# An antibody Fv against an MmcQ/YjbR family protein

The target is an MmcQ/YjbR family DNA-binding protein from Bacteroidota.

Target sequence: MAGLTIIEAETCFSKNDLVINHSTILSLFLNLYQMDIETFRDYCLSLPGTTEGMKWDHLCFMIEEKIFVILAIDDGNRFSTKCSPEEFDELTARDGIKQAYHLAKRQWVQIENLDVLNDIELKKRVATSRALVLSKLPKKIQAKYV

Starting antibody Fv: VH: QVQLQESGPGLVKPSETLSLTCTVSGFSSSYYSDHWVRQAPGKGLEWLGVIYDTGRTYYNTPFTSRLTISVDTSKNQFSLKLSSVTAADTAVYYCARLDDDGSFHWGQGTLVTVSS VL: EIVLTQSPDFQSVTPKEKVTITCRASQSIIFMLHWYQQKPDQSPKLLIKHASELDSGIPSRFSGSGSGTDFTLTINSLEAEDAATYYCQQRFSGRYTFGQGTKLEIK

Structure prediction before any mutation:
């Protein structure tokens, strides 16, 4: 567990009571909701039909041999997901999200690390990317995953 | 095929800055990362740090205060600066490129001796 | 930091024998483990990438296996030219590390 910033706050109730440290409570909360790389990988693999492999020395998650997540473990856990052109401007306006290097313009974003998005948003980005990739496949193939 | 060649002074005085340049020739993929690795005489390999084609860097923890890796894309070069050197920094210094197929391409290495 | 511990540090081996070198990681690195060969006065040479994928041009007597924390490099039917020092390397974190090395010598 590296790099956590603990906001320290102390609360004292009555003159002889045990003091509960707010920074300890916050640290426990942050640990419970932080996405680590193994949890991220497990989530991607939990989506039906997902396979993993190495491309560009990055860990890639694929559906029907098409990439929907690219994870640069060795580059700060930076990851890329497909997005719709309609949501691209909103996403890239956020700190830590920009056009993915070397990928289709306005169709892929890179997210600087696993902490840029909360757990719910991060899972939504992954699931949305998979859905967009699937939507471009033949209808017979798409039907395998309904 | 990508080829890498280290260049720079082979002798550096204590407390000065060790400075090396790696020249990359041949074409590689559009995605890569450039590394410095060293090996003290009779010792194992020690990874120093990396610079990505985006400019992002990561340094091995003992070197974070002394090490700078930079890139000059117009010359196909990347560089190492290690400040405040001591005799413990005497080593063969290798530059290397990690290509997009997972291949790690090494330069031939250059010995840098830190001595008065 | 992810520490890689190789075993053995040194092994004296007979040609045509099977040689096994292990690498243990201090935490799971999934399959982000690579093997290098280094002969005296030469640059390291990549043998195995991603735990088990043979690099281009490497003889098939070399193989790699393992995942998680425990990895093995195997040389089936050792040849005299395989006398070298072997290193494992992890690429799981943004700060790469090498094992301490395993030196193989020919009896």
């Amino acid at each position: 567990m590296a790099g956590l910033t603990i906001i320290e706050a102390e609360t004292c109730f009555s003159k002889n009571d045990l003091v509960i440290n707010h920074s300890t409570i916050l640290s426990l909360f942050l640990n419970l909701y932080q996405m680590d790389i193994e949890t991220f990988r497990d989530y991607c693999l939990s989506l039906p039909g997902t396979t993993e492999g190495m491309k560009w020395d990055h860990l890639c998650f694929m559906i029907e041999e098409k990439i929907f997540v690219i994870l640069a473990i060795d580059d700060g856990n930076r990851f890329s997901t497909k997005c719709s052109p309609e949501e691209f401007d909103e996403l890239t306006a956020r700190d830590g999200i920009k056009q993915a290097y070397h990928l289709a313009k306005r169709q892929w974003v890179q997210i600087e690390n696993l902490d840029v998005l909360n757990d719910i948003e991060l899972k939504k980005r992954v699931a949305t990317s998979r859905a967009l990739v699937l939507s471009k496949l033949p209808k017979k193939i798409q039907a395998k995953y309904v | 095929q990508v080829q890498l060649q280290e260049s720079g002074p082979g002798l550096v005085k204590p407390s000065e800055t060790l400075s090396l340049t790696c020249t990359v020739s041949g074409f590689s993929s559009s995605y890569y990362s450039d590394h410095w690795v060293r090996q003290a005489p009779g010792k194992g390999l020690e990874w120093l740090g990396v610079i990505y084609d985006t400019g992002r860097t990561y340094y091995n923890t003992p070197f974070t205060s002394r090490l700078t890796i930079s890139v000059d894309t117009s010359k196909n070069q990347f560089s190492l600066k290690l400040s405040s050197v001591t005799a413990a920094d005497t080593a063969v210094y290798y530059c290397a490129r990690l290509d997009d197929d997972g291949s790690f391409h090494w330069g031939q290495g250059t010995l840098v001796t830190v001595s008065s | 930091e992810i520490v890689l511990t190789q075993s053995p540090d040194f092994q004296s081996v007979t040609p045509k024998e099977k040689v096994t070198i292990t690498c243990r990681a201090s935490q799971s690195i999934i399959f982000m483990l690579h093997w290098y060969q280094q002969k005296p006065d030469q640059s390291p040479k990549l043998l195995i990438k991603h735990a088990s994928e043979l690099d281009s041009g490497i003889p098939s007597r070399f193989s790699g296996s393992g995942s998680g924390t425990d990895f093995t490099l195997t040389i089936n039917s050792l040849e005299a030219e395989d006398a070298a020092t072997y290193y494992c390397q992890q690429r799981f974190s943004g700060r790469y590390t090498f094992g301490q090395g395993t030196k193989l010598e020919i009896k």

The site on the target combines a hydrophobic patch (I37, M54, L59 and I73) with acidic loops carrying D57, D74 and D75. Target K55, W56, Y101 and H102 also border the binder. Numbering is sequential along each chain and follows no antibody scheme. Binder residues are marked heavy or light.

All structures and outcomes here are computed predictions, untested by experiment. Each round makes one or more substitutions in the incumbent, the best design so far.

## Heavy CDR-H1, CDR-H2 and the light-chain loops

Round 1 combines heavy Y31L with light M32V/G94Y. Heavy Y31, in CDR-H1, hydrogen-bonds to target H58 and R78 and rests against H58 and H102. Light M32, in CDR-L1, contacts target M54 and I73, while light G94, in CDR-L3, only grazes I73 and D74.

Under these substitutions, predicted binding is worse. The variant has no reliable pose to inspect, so lost packing and crowding by the new tyrosine both remain possible causes.

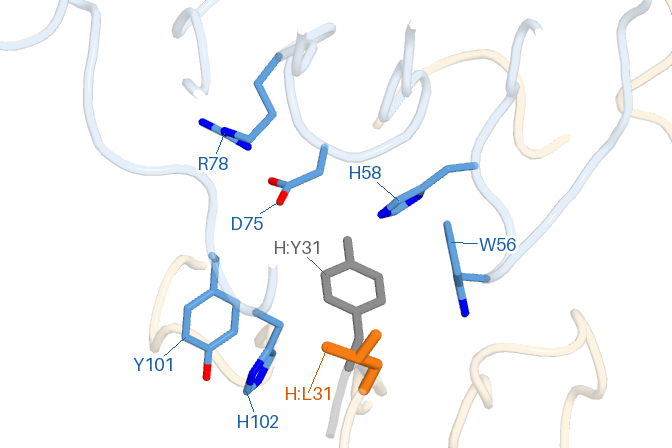
Heavy Y31L near target W56, H58, R78 and H102, with the old side chain gray, the new one orange and target residues blue. In every panel, a dashed line is a polar contact in that particular model; some don't hold up in repeat predictions, and the text doesn't count them.

Round 2 pairs heavy Y58T with light S28N. Heavy Y58, in CDR-H2, lies against target D75 and hydrogen-bonds to it and to the G76 backbone. Light S28, in CDR-L1, hydrogen-bonds to target E38.

The variant is predicted to associate less readily than the incumbent, and its placement is uncertain. Threonine may be too short to replace the tyrosine, although either substitution could be responsible.

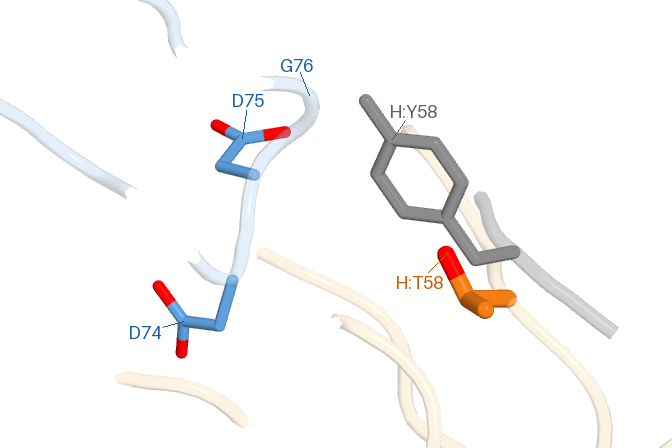
Heavy Y58T beside target D74, D75 and G76.

Round 3 makes heavy R56Q, replacing a CDR-H2 arginine that forms salt bridges with target D75 and E112.

According to the model, this likely diminishes binding greatly. No dependable pose emerges, but glutamine is neutral, which suggests that this acidic part of the target favors a positive partner.

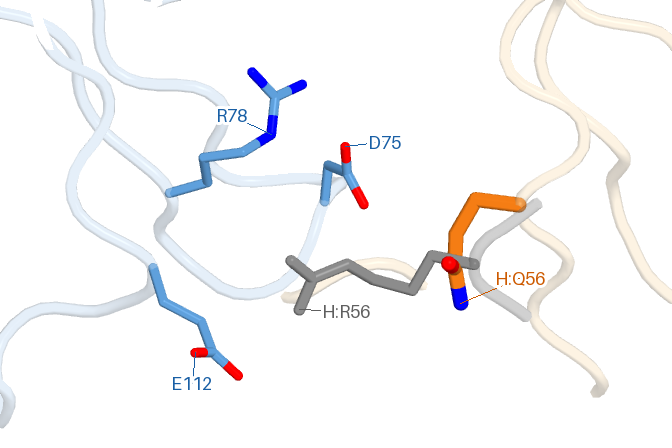
Heavy R56Q with target D75, R78 and E112.

Round 4 joins heavy R56S to light S28A, changing the same arginine and the serine that bonds to target E38.

Against the incumbent, this variant is predicted to be a much weaker binder. Its contacts cannot be assigned with confidence. Given round 3, losing the charge may be explanation enough, leaving the role of light S28 unresolved.

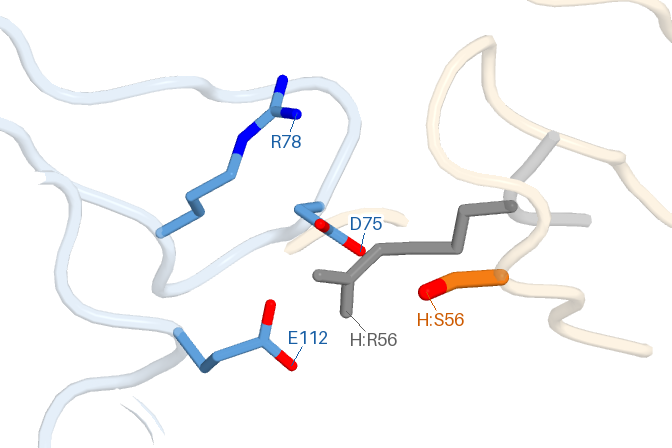
Heavy R56S with target D75, R78 and E112.

Round 5 makes light F31S in CDR-L1, where the phenylalanine lies against target strand residues M54 and L59.

With this substitution, computed binding is far worse, and no trustworthy pose is found. A small polar serine probably cannot cover the hydrophobic surface that the ring buries.

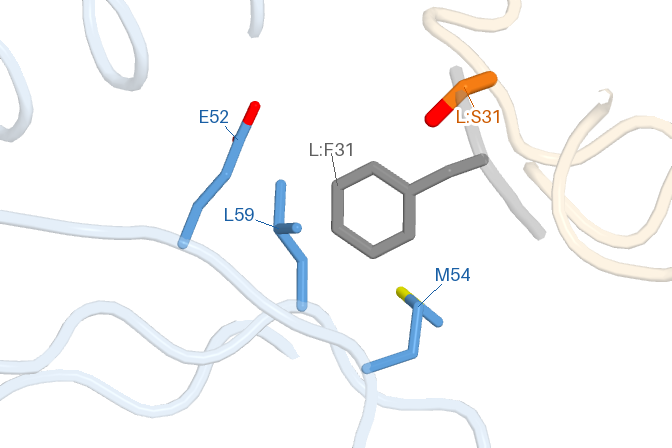
Light F31S facing target E52, M54 and L59.

Round 6 makes light G94L, at the glycine that skims target I73 and D74.

The variant is expected to associate far less readily, and the starting design remains the incumbent. Without a clear pose, the reason is an inference: there may be no room for a bulky side chain, or the loop may need glycine's backbone freedom. Either would also fit the tyrosine in round 1.

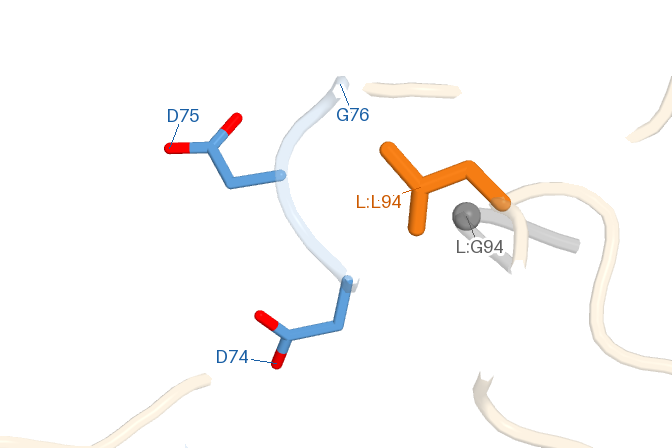
Light G94L next to target D74, D75 and G76.

## CDR-H2 and CDR-H3 along the acidic loops

Round 7 makes heavy T54S, at a CDR-H2 threonine with no persistent target contact.

The model indicates that this likely enhances binding, and heavy T54S is carried forward. The serine has no persistent contact either. Elsewhere, heavy Y31 settles against target W56, while heavy R56 loses its bridge to target E112 and lies against R78, close to the like charge of K98. These mixed shifts do not clearly explain the gain.

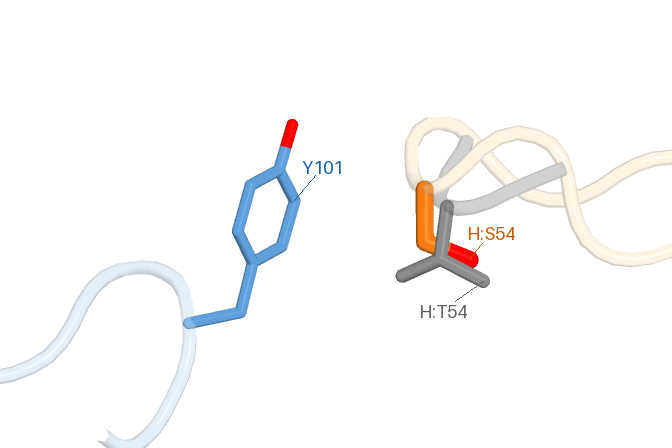
Heavy T54S near target Y101.

Round 8 makes heavy Y31R/Y58R. In the incumbent, heavy Y31 contacts target W56, H58 and H102. Heavy Y58 rests on target D75 and hydrogen-bonds to D75 and R78.

This variant is predicted to be by far the weaker binder, with no well-defined pose. Added positive charge apparently cannot replace the fit of the aromatic rings, and target R78 may repel it.

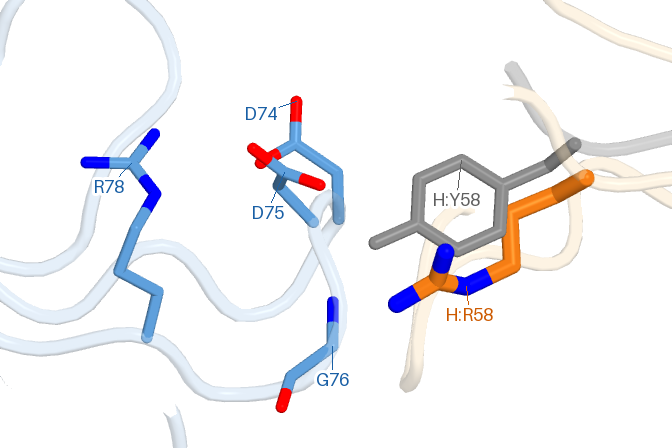
Heavy Y58R among target D74, D75, G76 and R78.

Round 9 makes heavy Y52H/D100E. Heavy Y52, in CDR-H2, hydrogen-bonds to the side chain and backbone of target D74 and touches D75. Heavy D100, in CDR-H3, lies against target W56, and their backbones share a hydrogen bond.

Under this pair, predicted binding is better, and both substitutions enter the incumbent. The histidine keeps the backbone bond and contacts target D74 and D75, while the glutamate repeats the aspartate's contacts. Heavy R56 and Y58 release target R78, and heavy R56 is no longer close to target K98. Reduced repulsion might help, but neither substitution can be credited alone.

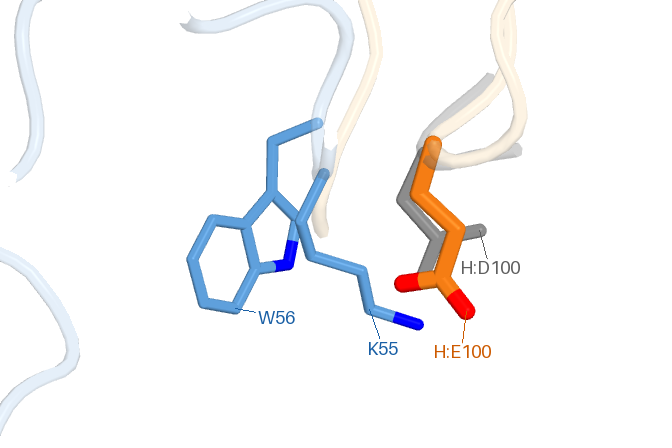
Heavy D100E beside target K55 and W56.

Round 10 makes heavy Y58F/E100Y. Heavy Y58 rests on target D75 and bonds to it and the G76 backbone, while heavy E100 holds target W56.

The variant is modelled as associating less readily than the incumbent. Phenylalanine keeps the packing but, lacking a hydroxyl, loses the hydrogen bonds. The new tyrosine retains the target W56 contacts and adds a backbone bond to D57. The missing hydroxyl, the missing negative charge or both could account for the decline.

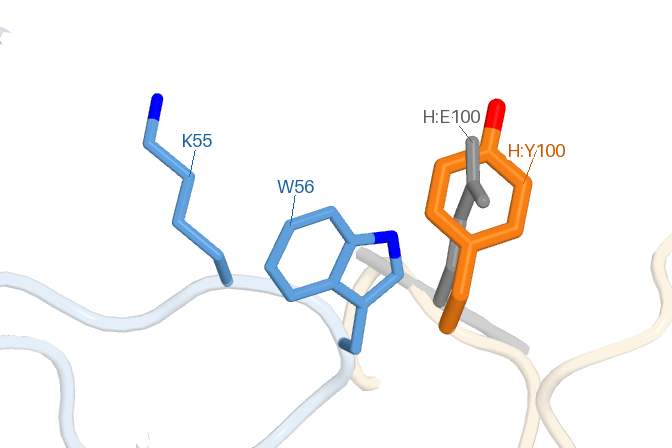
Heavy E100Y beside target K55 and W56.

Round 11 combines heavy S54N/G102R with light M32F. Heavy S54 only brushes target D75, as heavy G102 in CDR-H3 does target D57. Light M32 sits against target M54 and L59.

By the model's account, the combination likely diminishes binding sharply. Yet the asparagine bonds to target D75 and touches Y101, the arginine engages W56 and forms a salt bridge with D57, and the phenylalanine adds I73. Meanwhile, heavy L98 leaves target D57 and heavy E100 loses its backbone bond to target W56. The added bulk may displace CDR-H3, costing more than the new contacts return.

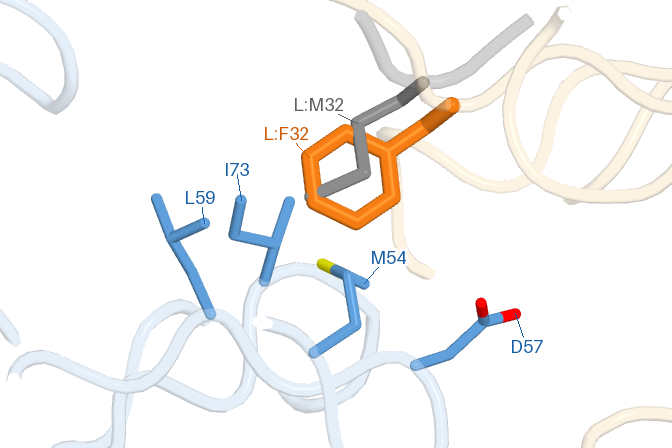
Light M32F with target M54, D57, L59 and I73.

## Light CDR-L2, CDR-L3 and the neighboring heavy loops

Round 12 makes light D55E/Y96K. Light D55, in CDR-L2, has no lasting target contact, whereas light Y96, in CDR-L3, lies against target D74 and hydrogen-bonds to it.

Compared with the incumbent, this is predicted to be the weaker binder. The lysine forms a salt bridge with target D74, and heavy E100 gains contact with target K55. In this setting, a flexible charged side chain may not repay the loss of the ring.

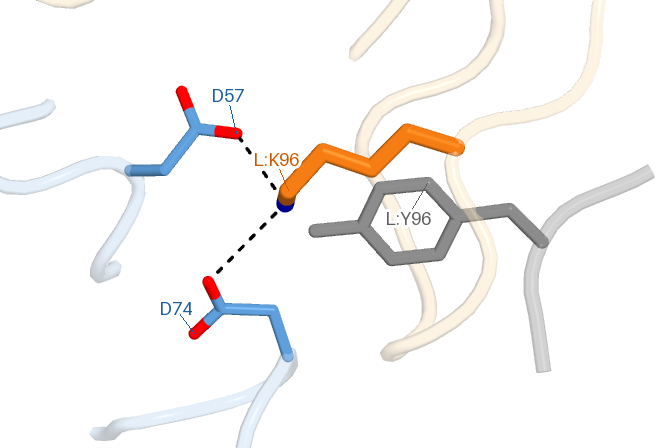
Light Y96K near target D57 and D74.

Round 13 makes light D55E alone, lengthening an acidic side chain that does not engage the target.

Predicted binding is essentially unaffected, and the incumbent stays. The glutamate makes no lasting contact either, which points to light Y96K as the likelier cause of the decline in round 12.

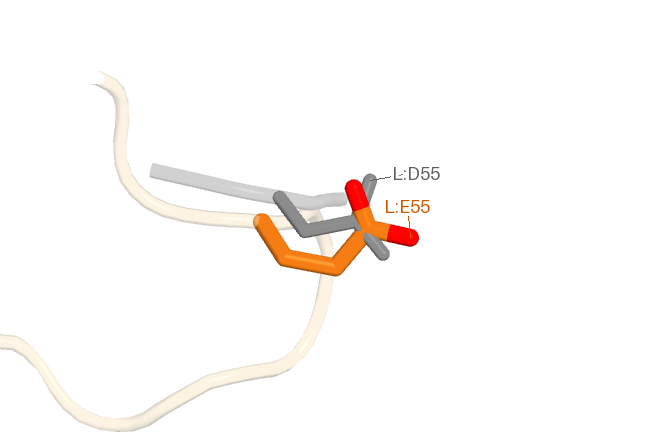
Light D55E, with no target residue close enough to draw.

Round 14 combines heavy L98K/E100D with light S93N. In CDR-H3, heavy L98 contacts target D57 and heavy E100 holds target W56. Light S93, in CDR-L3, grazes target I73 and D74.

The variant is expected to associate about as readily as the incumbent, which is retained. The lysine forms salt bridges with target D57 and D74, the aspartate's backbone bond shifts to D57, and the asparagine just reaches I73. Light M32 loses target M54. That loss, or the cost of stripping water from the charges, may offset the bridges.

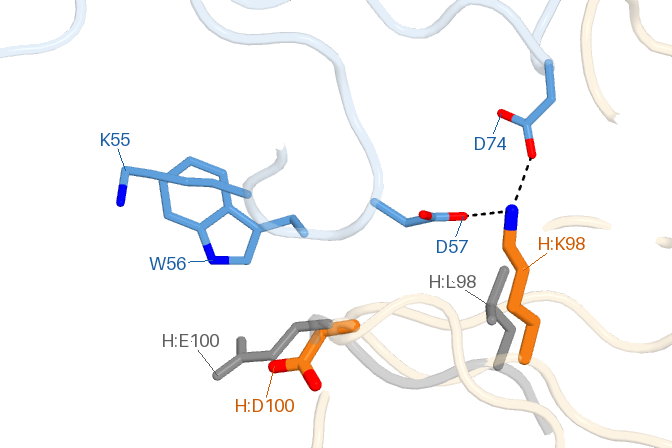
Heavy L98K/E100D with target K55, W56, D57 and D74.

Round 15 combines heavy H52Y/F104M with light Y96K. Heavy H52 bonds to the target D74 backbone and touches D74 and D75. Heavy F104, in CDR-H3, has no regular target contact, and light Y96 rests on and bonds to target D74.

The model suggests that the set likely enhances binding, and it becomes the incumbent. The restored tyrosine bonds to both backbone and side chain of target D74, the lysine scarcely reaches D74, and the methionine makes no regular contact. Heavy S54 now meets target Y101, heavy E100 shifts its packing from target W56 to K55, and heavy D101 forms a salt bridge with K55. This resettling of CDR-H3 may underlie the gain, though no single substitution is isolated. Light Y96K also appears in round 12, so its effect may depend on its neighbors.

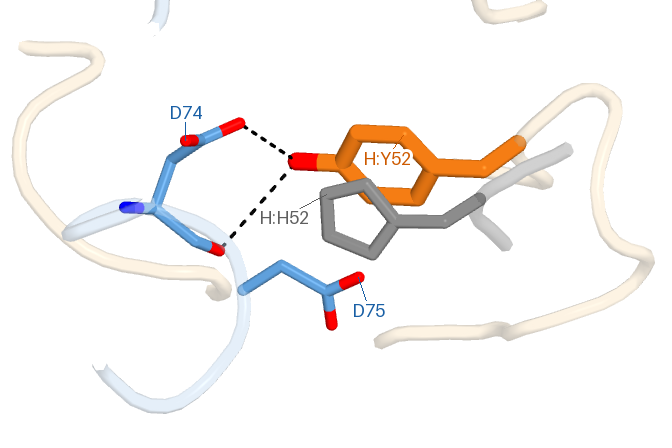
Heavy H52Y beside target D74 and D75.

## The tip of CDR-H3

Round 16 makes heavy S54I/G102R. The serine lies against target Y101, and the glycine lightly touches target D57.

Relative to the incumbent, the variant is computed to bind more weakly. Isoleucine keeps the target Y101 contact, arginine leans on M54 and D57, and contacts grow around D74 and D75. However, heavy E100 loses its packing and salt bridge with target K55, and light M32 loses target I73. As in round 11, arginine at heavy 102 accompanies a disturbed CDR-H3, although it is not tested alone.

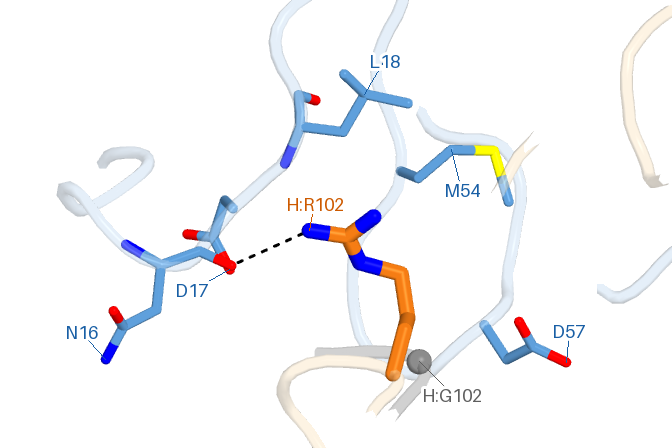
Heavy G102R near target N16, D17, L18, M54 and D57, with the old binder laid onto the new pose.

Round 17 makes heavy E100M. The glutamate lies along target K55, forms a salt bridge with it, and shares a backbone hydrogen bond with target W56.

Under this substitution, predicted binding is far worse. Methionine keeps the backbone bond and rests on target W56, but cannot pair with the charge of K55. Heavy D101 also loses its bridge to target K55, while light I30 and M32 lose target R41 and I73, respectively. The acid probably helps position the wider interface, a reading consistent with round 10.

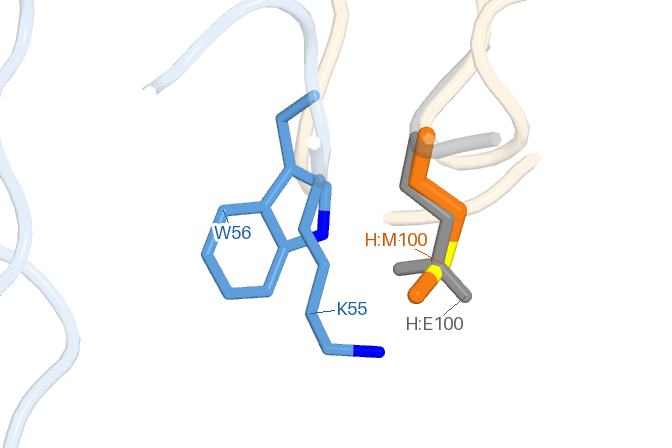
Heavy E100M beside target K55 and W56.

## The whole interface

The best design of the series is the round 15 variant, predicted to bind far better than the start. It differs from the start by heavy T54S/D100E/F104M and light Y96K.

Final antibody Fv: VH: QVQLQESGPGLVKPSETLSLTCTVSGFSSSYYSDHWVRQAPGKGLEWLGVIYDSGRTYYNTPFTSRLTISVDTSKNQFSLKLSSVTAADTAVYYCARLDEDGSMHWGQGTLVTVSS VL: EIVLTQSPDFQSVTPKEKVTITCRASQSIIFMLHWYQQKPDQSPKLLIKHASELDSGIPSRFSGSGSGTDFTLTINSLEAEDAATYYCQQRFSGRKTFGQGTKLEIK

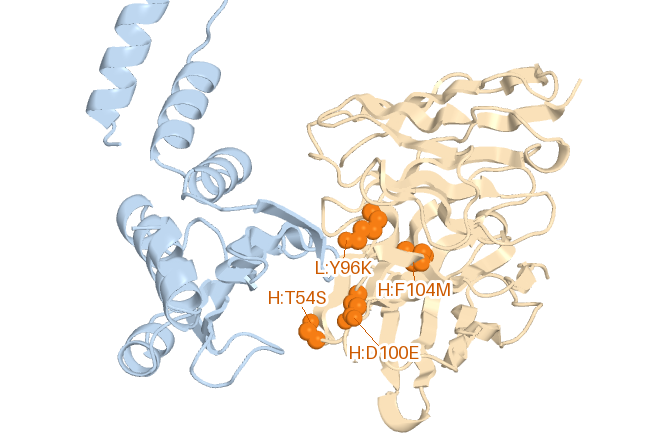
The final complex, with the target pale blue, the binder pale orange and side chains that differ from the start as orange spheres.

The predictions favor hydrophobic cover for the target's nonpolar patch: light F31, M32 and F92 together meet target I37, M54, L59 and I73. At target D74 and D75, they favor hydrogen-bonding aromatics at heavy 52 and 58 and a positive arginine at heavy 56. Target D57 is held by light H50, light R91 and heavy L98, while target W56 takes the ring of heavy Y31 and a backbone bond from heavy 100. Target K55 is best matched by acids at heavy 100 and 101.

Small residues are favored at light 94 and heavy 54, and more tentatively at heavy 102. The clearest things to avoid are neutralizing heavy R56 or E100, replacing light F31 with a small polar residue, and adding bulk at light G94. An extra salt bridge brings no predicted benefit in the variants where it comes with lost hydrophobic packing on target M54 or a displaced CDR-H3.